Engineer: The target is the nucleoid-associated protein EYO12_01235 from Candidatus Saccharibacteria. Its site is a glutamate-rich surface where a strand runs beside helices, and the binder is a nanobody.

Target sequence: MSKFDQAKMVMQMRKVQKQLAKTVVEVEAGEGAVKIQMTGEQKVKNVEIDPEKVDIENIGELEDWLKDAFRDAIKNSQAEAAEKMKPFLGGGGLGNLGL

Starting nanobody: QVQLVESGGGLVQAGGSLRLSCAASGRTSNIGAIGWFRQAQGKEREFVATILLSSSFTYYTNSVKGRFTISRDDATNTVYLQMNSLKPEDTAIYYCAADQRGLSYIVIDESSFDYWGQGTQVTVSS

The two are predicted to dock like this:
């Protein structure tokens, strides 16, 4: 692999990293009681709780919804990362440059 | 494979309303989400709203919440953006976008959308 080809691959991987930082998935639990936004780098961007849908006398339910929402956010964030990294998986680097 | 055609743009006075349409044709069976983005003169394209076709879940950028409504016609491959209480800052080219991965969760980044329409101009005069 030439130094020119290596530089193009590094530039394309940096482009994908920037795309992942801007990629946002949103998930919900409890019919909208909990909403989480997470980036493609698994950085939590926002957590929203609707107080009208939360039973303060049953905090365990809210805790379960948060666990479900975070699990889904991580899963979906990983799926987005895998999709955007797809051209680089399997060691095919040069064939994916410029696509 | 998938063609997206926007319509319904135009000139409107502040406080007015417009309804944009996005008609999808071609191999539409793998579309999971249809979204609207907009680009004002000299600015980056920004997310506006999206709808999941499987669940009809919707998501809006904060600046349009309560004013814009995204919806779909189940009988057609058409998605609408109803824009009410328009402001001069809503002036932009509006783009319809679709994925080809059967998305079942909300994404709001343009790089997650595979197909794009040519855009329709919305101009809101003060």
């Amino acid at each position: 692999m030439s130094k020119f080809d290596q530089a193009k691959m590094v530039m394309q991987m940096r482009k994908v990293q920037k795309q992942l930082a801007k990629t946002v998935v949103e998930v919900e639990a409890g019919e909208g009681a909990v909403k989480i936004q997470m980036t493609g780098e698994q950085k939590v961007k926002n957590v929203e709780i609707d107080p009208e849908k939360v039973d303060i006398e049953n905090i365990g339910e809210l805790e379960d919804w948060l666990k479900d929402a975070f699990r889904d956010a991580i899963k979906n964030s990983q799926a987005e990362a895998a999709e955007k990294m797809k051209p680089f998986l399997g060691g095919g680097g040069l064939g994916n440059l410029g696509l | 494979q998938v063609q997206l055609v926007e319509s319904g743009g135009g000139l409107v006075q502040a406080g007015g309303s417009l309804r944009l349409s996005c008609a999808a044709s071609g191999r539409t069976s793998n579309i999971g989400a249809i979204g609207w983005f907009r680009q004002a003169q000299g600015k980056e394209r920004e997310f506006v709203a999206t709808i999941l076709l499987s669940s009809s879940f919707t998501y809006y950028t904060n600046s349009v919440k309560g004013r814009f409504t995204i919806s779909r016609d189940d009988a057609t491959n058409t998605v609408y953006l109803q824009m009410n209480s328009l402001k001069p800052e809503d002036t932009a080219i509006y783009y319809c976008a679709a994925d080809q991965r059967g998305l079942s969760y909300i994404v709001i980044d343009e790089s997650s959308f595979d197909y794009w329409g040519q855009g329709t101009q919305v101009t809101v005069s003060s």

How do they meet?

Analyst: The structures are modeled, so every effect on binding is a prediction, not a measurement. Numbering is sequential along each chain, not by an antibody scheme. In the binder's CDR3 loop, Ile106 and Ile108 form backbone hydrogen bonds with target Glu26 and Val24, while nearby side chains surround target Glu80 on a helix. CDR2 meets the strands.

Engineer: What happens with Tyr105Asn and Val107Asn in the binder's CDR3?

Analyst: This mutant is computed to be unfavorable against the starting design, our template until something improves on it. Tyr105 lies against target Val25, Asn76 and Glu80 and hydrogen-bonds to Glu80, which Val107 also touches. Small polar asparagines probably sacrifice that packing, though the mutant cannot be placed reliably.

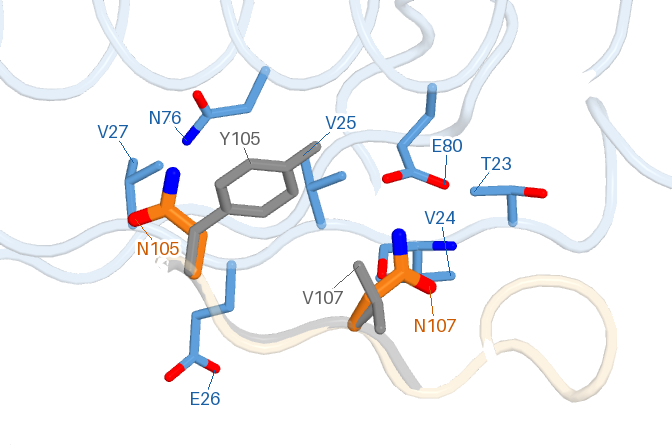
Tyr105Asn and Val107Asn overlaid on the template's pose near target Val25, Asn76 and Glu80, with old side chains gray, new ones orange and target residues blue. Only one of the repeated predictions is pictured each time, with dashes for its possible hydrogen bonds; some don't hold up in repeat predictions, and the text doesn't count them.

Engineer: And Val107Ile with Ile108Glu?

Analyst: The pair is computed to be unfavorable, with an uncertain binding position. Besides its backbone bond, Ile108 rests against target Val24, a nonpolar neighbor that plausibly suits a charged glutamate poorly.

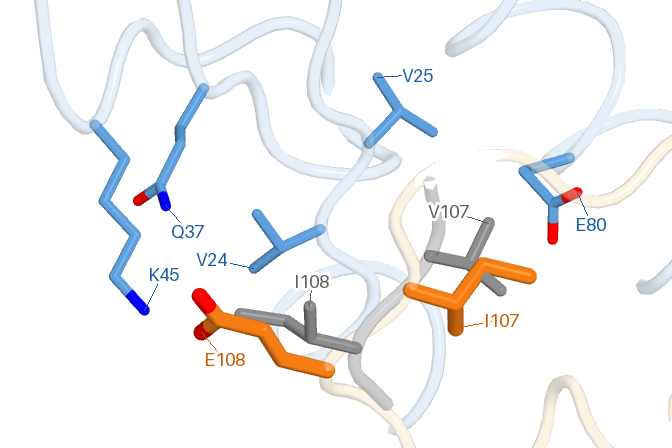
Val107Ile and Ile108Glu overlaid near target Val24 and Glu80.

Engineer: What about Val107Asn with Ser112Lys?

Analyst: That is computed to be unfavorable. Ser112, in CDR3, hydrogen-bonds to target Glu80 and Lys84. Lysine might crowd this spot or repel Lys84, but its contacts are unresolved.

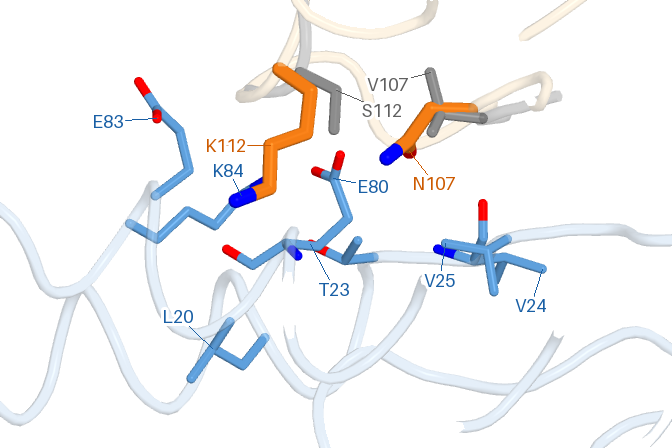
Val107Asn and Ser112Lys overlaid near target Glu80 and Lys84.

Engineer: How do Val107Glu and Asp109Asn fare?

Analyst: Together they are computed to be unfavorable, and no dependable complex emerges. Asp109 lies against target Lys22 and Thr23, and Val107 against Glu80. A glutamate at 107 could bring like charges together.

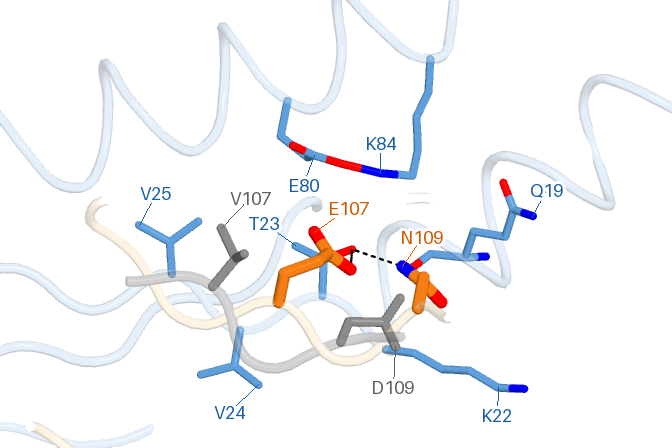
Val107Glu and Asp109Asn near target Lys22, Thr23 and Glu80.

Engineer: And Leu103Phe with Asp109Thr, both in CDR3?

Analyst: This combination is computed to be unfavorable. Leu103 only grazes target Glu80, while threonine removes a negative charge near target Lys22. Without a trustworthy arrangement, the contacts leave the cause open.

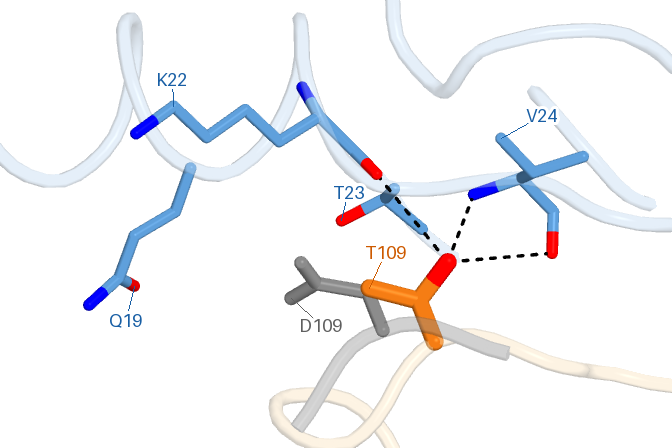
Asp109Thr near target Lys22 and Thr23.

Engineer: What do Val107Lys and Ser111Thr do?

Analyst: Their effect is computed to be unfavorable. Ser111 just brushes target Gln19, Thr23 and Lys84. Lysine beside target Glu80 looks complementary, but the mutant has no reliable fit, perhaps because valine's compact shape matters more than charge.

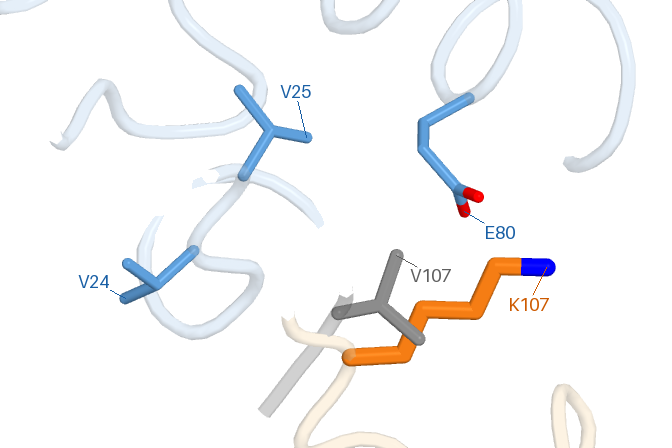
Val107Lys near target Val25 and Glu80.

Engineer: Suppose Val107Lys comes with Ile106His.

Analyst: That too is computed to be unfavorable, and its geometry is uncertain. Ile106 meets target Glu26 through packing and a backbone bond. Histidine can in principle keep the bond, but either replacement could disturb the packing.

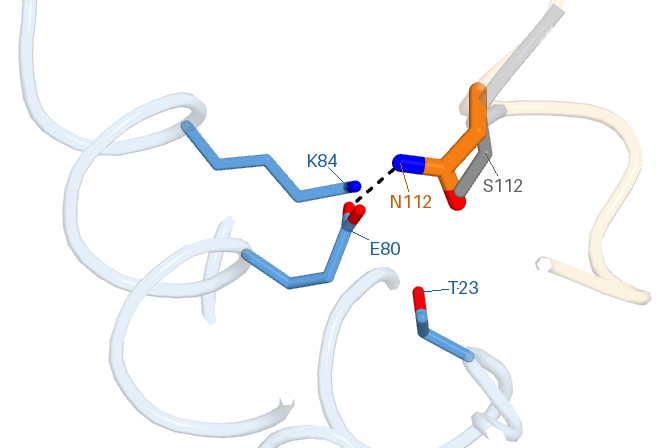
Ser112Asn near target Glu80 and Lys84.

Engineer: What about Leu103Tyr with Ser112Asn?

Analyst: The mutant is computed to be unfavorable, with no convincing placement. Both side chains grow near target Glu80, and asparagine may not reproduce serine's hydrogen bonds to target Glu80 and Lys84.

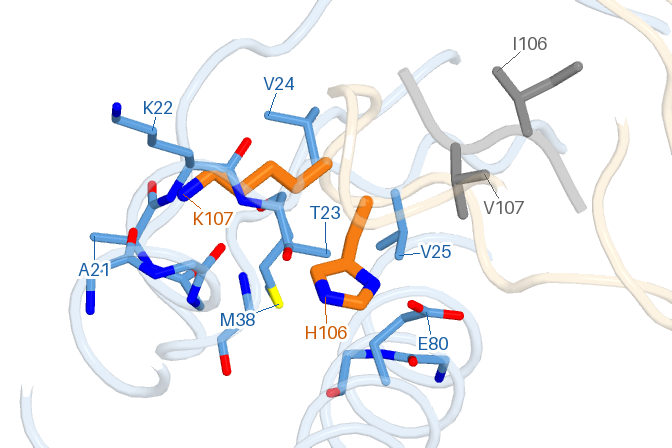
Ile106His and Val107Lys overlaid near target Val24, Val25 and Glu80.

Engineer: And Val107Met with Ser111Lys?

Analyst: These replacements are computed to be unfavorable. Flexible methionine may fit against target Glu80 less neatly than valine, and lysine adds positive charge near target Lys84. Both ideas are inferences, since the new contacts are unknown.

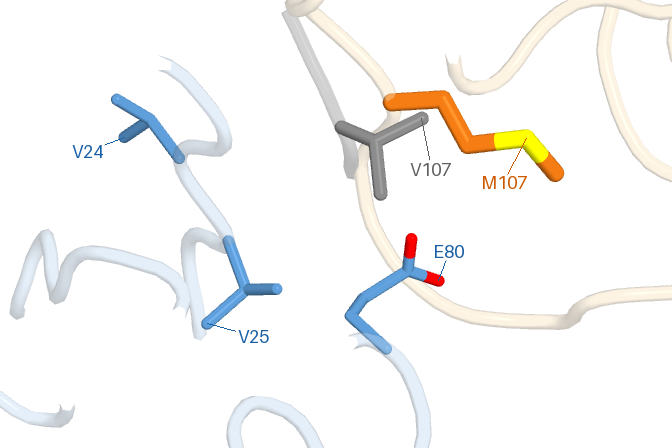
Val107Met overlaid near target Val25 and Glu80.

Engineer: How about Tyr59Phe in CDR2, with Val107Gly?

Analyst: It is computed to be unfavorable, with no settled orientation. Tyr59 touches target Glu26 and hydrogen-bonds to target Gln37. Phenylalanine lacks its hydroxyl, while glycine removes the side chain that meets target Glu80.

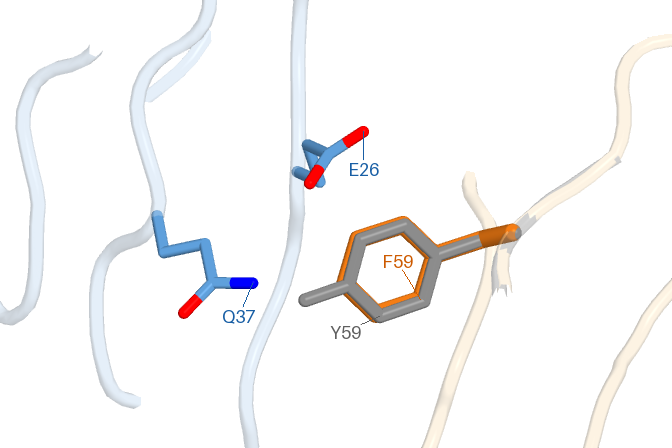
Tyr59Phe overlaid near target Glu26 and Gln37.

Engineer: What comes of Phe57Arg in CDR2 and Gln100Val in CDR3?

Analyst: This mutant is computed to be favorable and becomes the template. Phe57 simply rests against target Glu28. Arginine keeps that contact and adds salt bridges to target Glu26 and Glu28. Charge matching is the likely explanation, although Gln100Val, with no steady target contact before or after, may contribute.

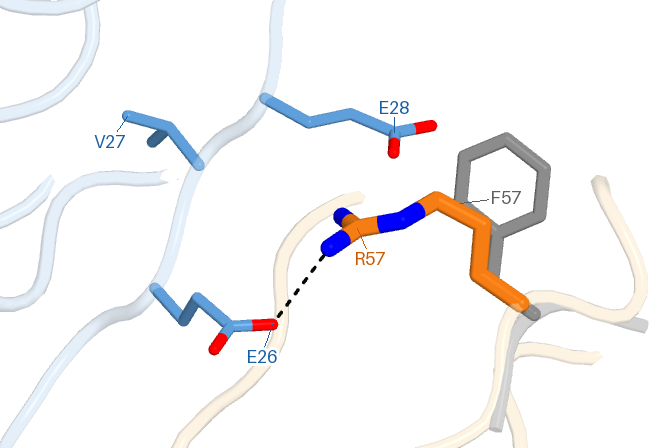
Phe57Arg near target Glu26 and Glu28.

Engineer: From there, what about Arg57Phe with Ile106His?

Analyst: The change is computed to be unfavorable. Phenylalanine still touches target Glu28 but loses both salt bridges, whereas histidine preserves the backbone bond and packing with target Glu26. That suggests the lost arginine matters, even with a new bridge between binder Lys65 and target Glu48.

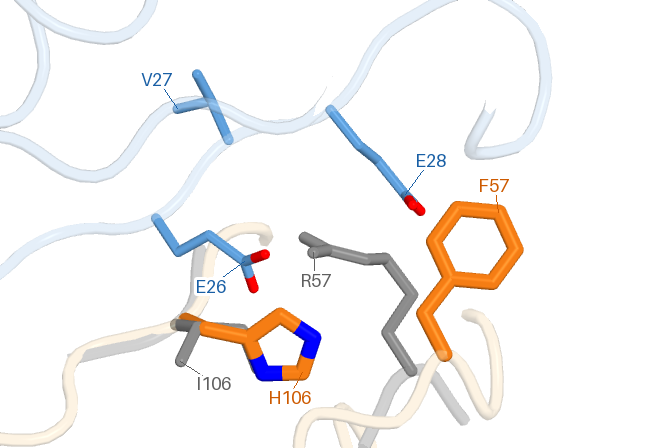
Arg57Phe and Ile106His near target Glu26 and Glu28.

Engineer: And Tyr59Gln with Tyr105Asp?

Analyst: That pairing is computed to be strongly unfavorable and yields no credible complex. It replaces the tyrosines that hydrogen-bond to target Gln37 and Glu80. Aspartate at 105 probably both loses aromatic packing and repels Glu80.

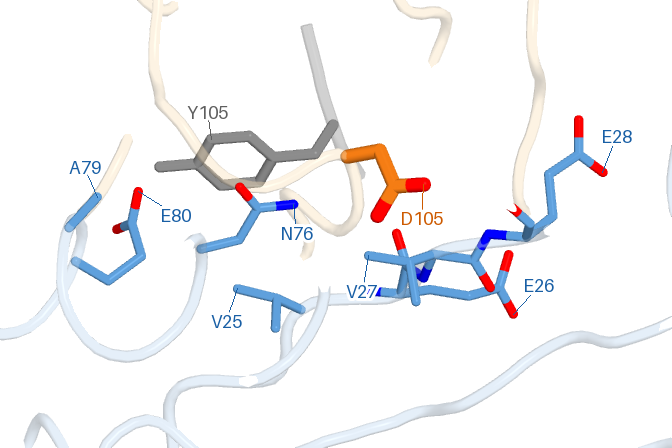
Tyr105Asp overlaid near target Val25, Asn76 and Glu80.

Engineer: How do Tyr59Trp and Asp109Asn compare?

Analyst: They are computed to be unfavorable. Tryptophan touches target Gln37 but loses tyrosine's hydrogen bond there and its contact with target Glu26. Asparagine stays against target Thr23 and gains a hydrogen bond to it, apparently too little to compensate.

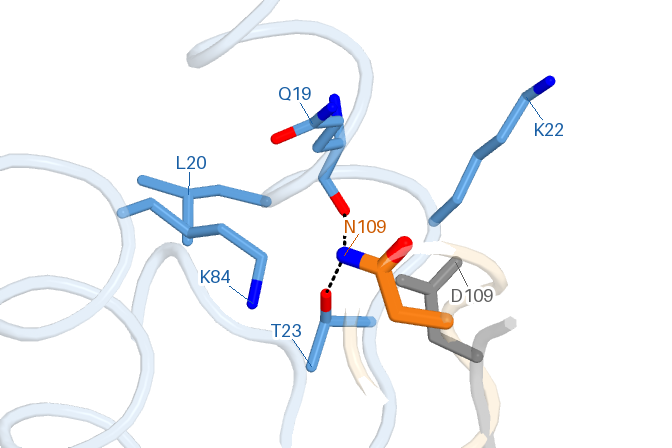
Asp109Asn near target Lys22 and Thr23.

Engineer: What about Asp99Leu and Asp109Gly in CDR3?

Analyst: The result is computed to be favorable, and both join the template. Position 99 has no steady target contact either way, and glycine trades contact with target Thr23 for a glancing touch on Lys22. The contacts do not explain the gain, though shedding two negative charges may suit this acidic site.

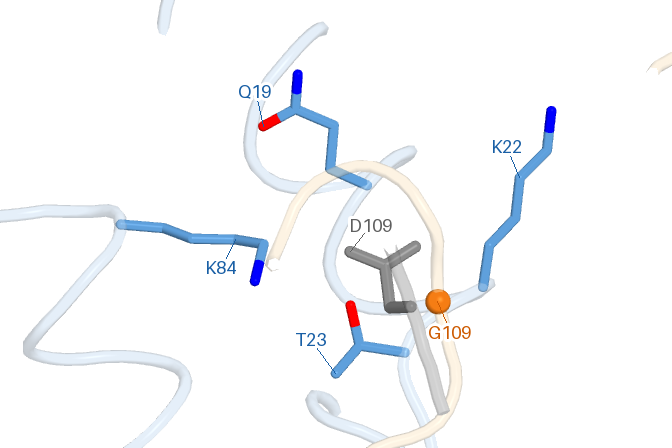
Asp109Gly near target Lys22 and Thr23.

Engineer: And Tyr59Trp with Arg101Leu?

Analyst: This mutant is computed to be strongly unfavorable, and its placement is unreliable. Arg101, in CDR3, forms a salt bridge with target Glu80 and lies against Glu83. Leucine cannot make that bridge, and tryptophan may again lose the bond to target Gln37.

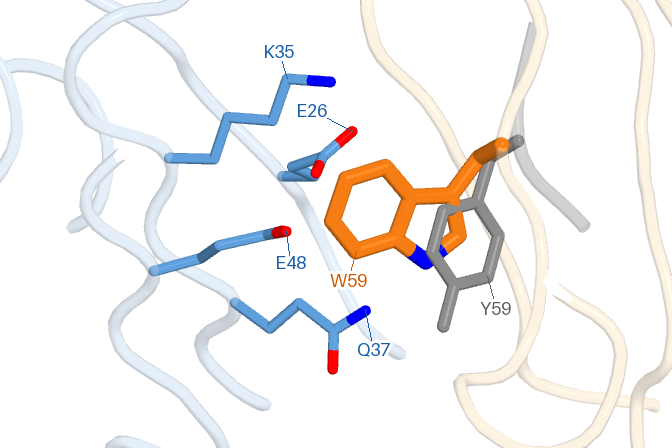
Tyr59Trp near target Glu26 and Gln37.

Engineer: What happens with Ala33Ser in CDR1, plus Tyr59Gln?

Analyst: The pair is computed to be favorable and is carried forward. Glutamine exchanges tyrosine's contacts with target Glu26 and Gln37 for a hydrogen bond to Glu26, a natural partner for an amide. Position 33 has no steady target contact before or after, and binder Ile108 loses its packing against target Val24. Neither replacement is isolated, but the earlier setback with Tyr59Gln now seems more attributable to Tyr105Asp.

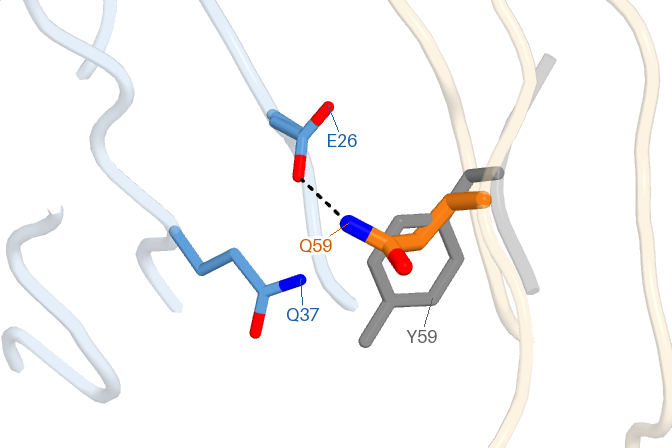
Tyr59Gln near target Glu26 and Gln37.

Engineer: And Arg101His with Val107Lys?

Analyst: That is computed to be strongly unfavorable, with no dependable pose. Both original residues meet target Glu80. Histidine, shorter and mostly neutral, is unlikely to keep arginine's salt bridge, and the added lysine does not appear to make up for it.

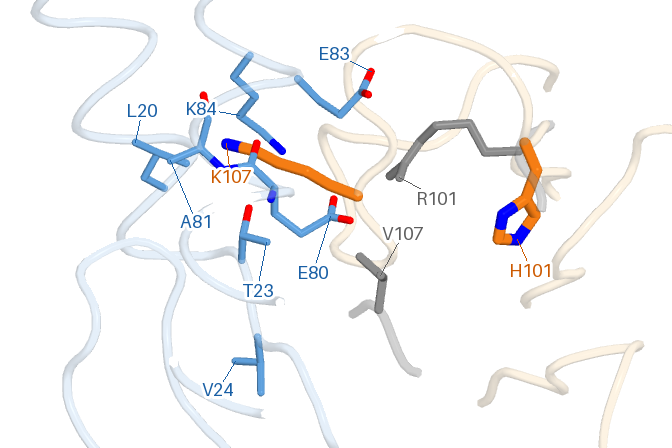
Arg101His and Val107Lys overlaid near target Glu80, Glu83 and Lys84.

Engineer: Which design is best overall?

Analyst: The template carrying Ala33Ser, Phe57Arg, Tyr59Gln, Asp99Leu, Gln100Val and Asp109Gly. It is computed to be far more favorable than the start, and its interface is predicted with confidence.

Final nanobody: QVQLVESGGGLVQAGGSLRLSCAASGRTSNIGSIGWFRQAQGKEREFVATILLSSSRTQYTNSVKGRFTISRDDATNTVYLQMNSLKPEDTAIYYCAALVRGLSYIVIGESSFDYWGQGTQVTVSS

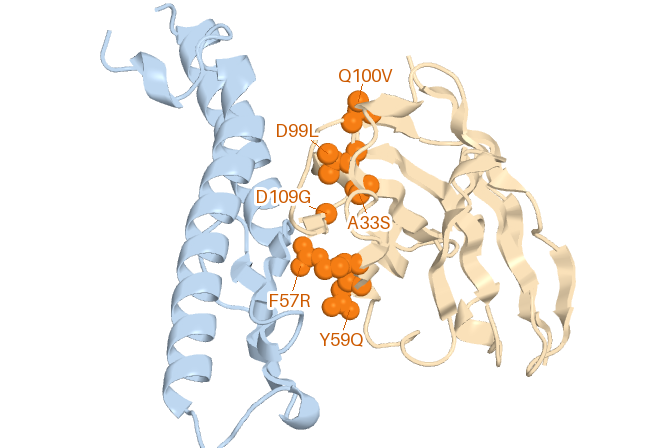
The final complex, with the target pale blue, the binder pale orange and side chains that differ from the start as orange spheres.

Engineer: What does this target want from a binder?

Analyst: The predictions favor a CDR3 whose backbone at 106 and 108 pairs with target Glu26 and Val24, while positive Arg101, aromatic Tyr105 and compact Val107 surround target Glu80. In CDR2, they favor arginine at 57 bridging to target Glu28 and a hydrogen-bonding glutamine at 59 facing target Glu26. Around these, binder Glu44 in the framework bridges to target Lys22, binder Ser111 touches target Gln19, and binder Ser112 hydrogen-bonds to target Lys84.

They disfavor added acids at binder positions 105, 107 and 108, tryptophan at 59, larger residues at 111 and 112, and losing either arginine. Every mutant that replaces Val107 also fares worse. Because all replacements come in pairs, each single-position preference remains an inference.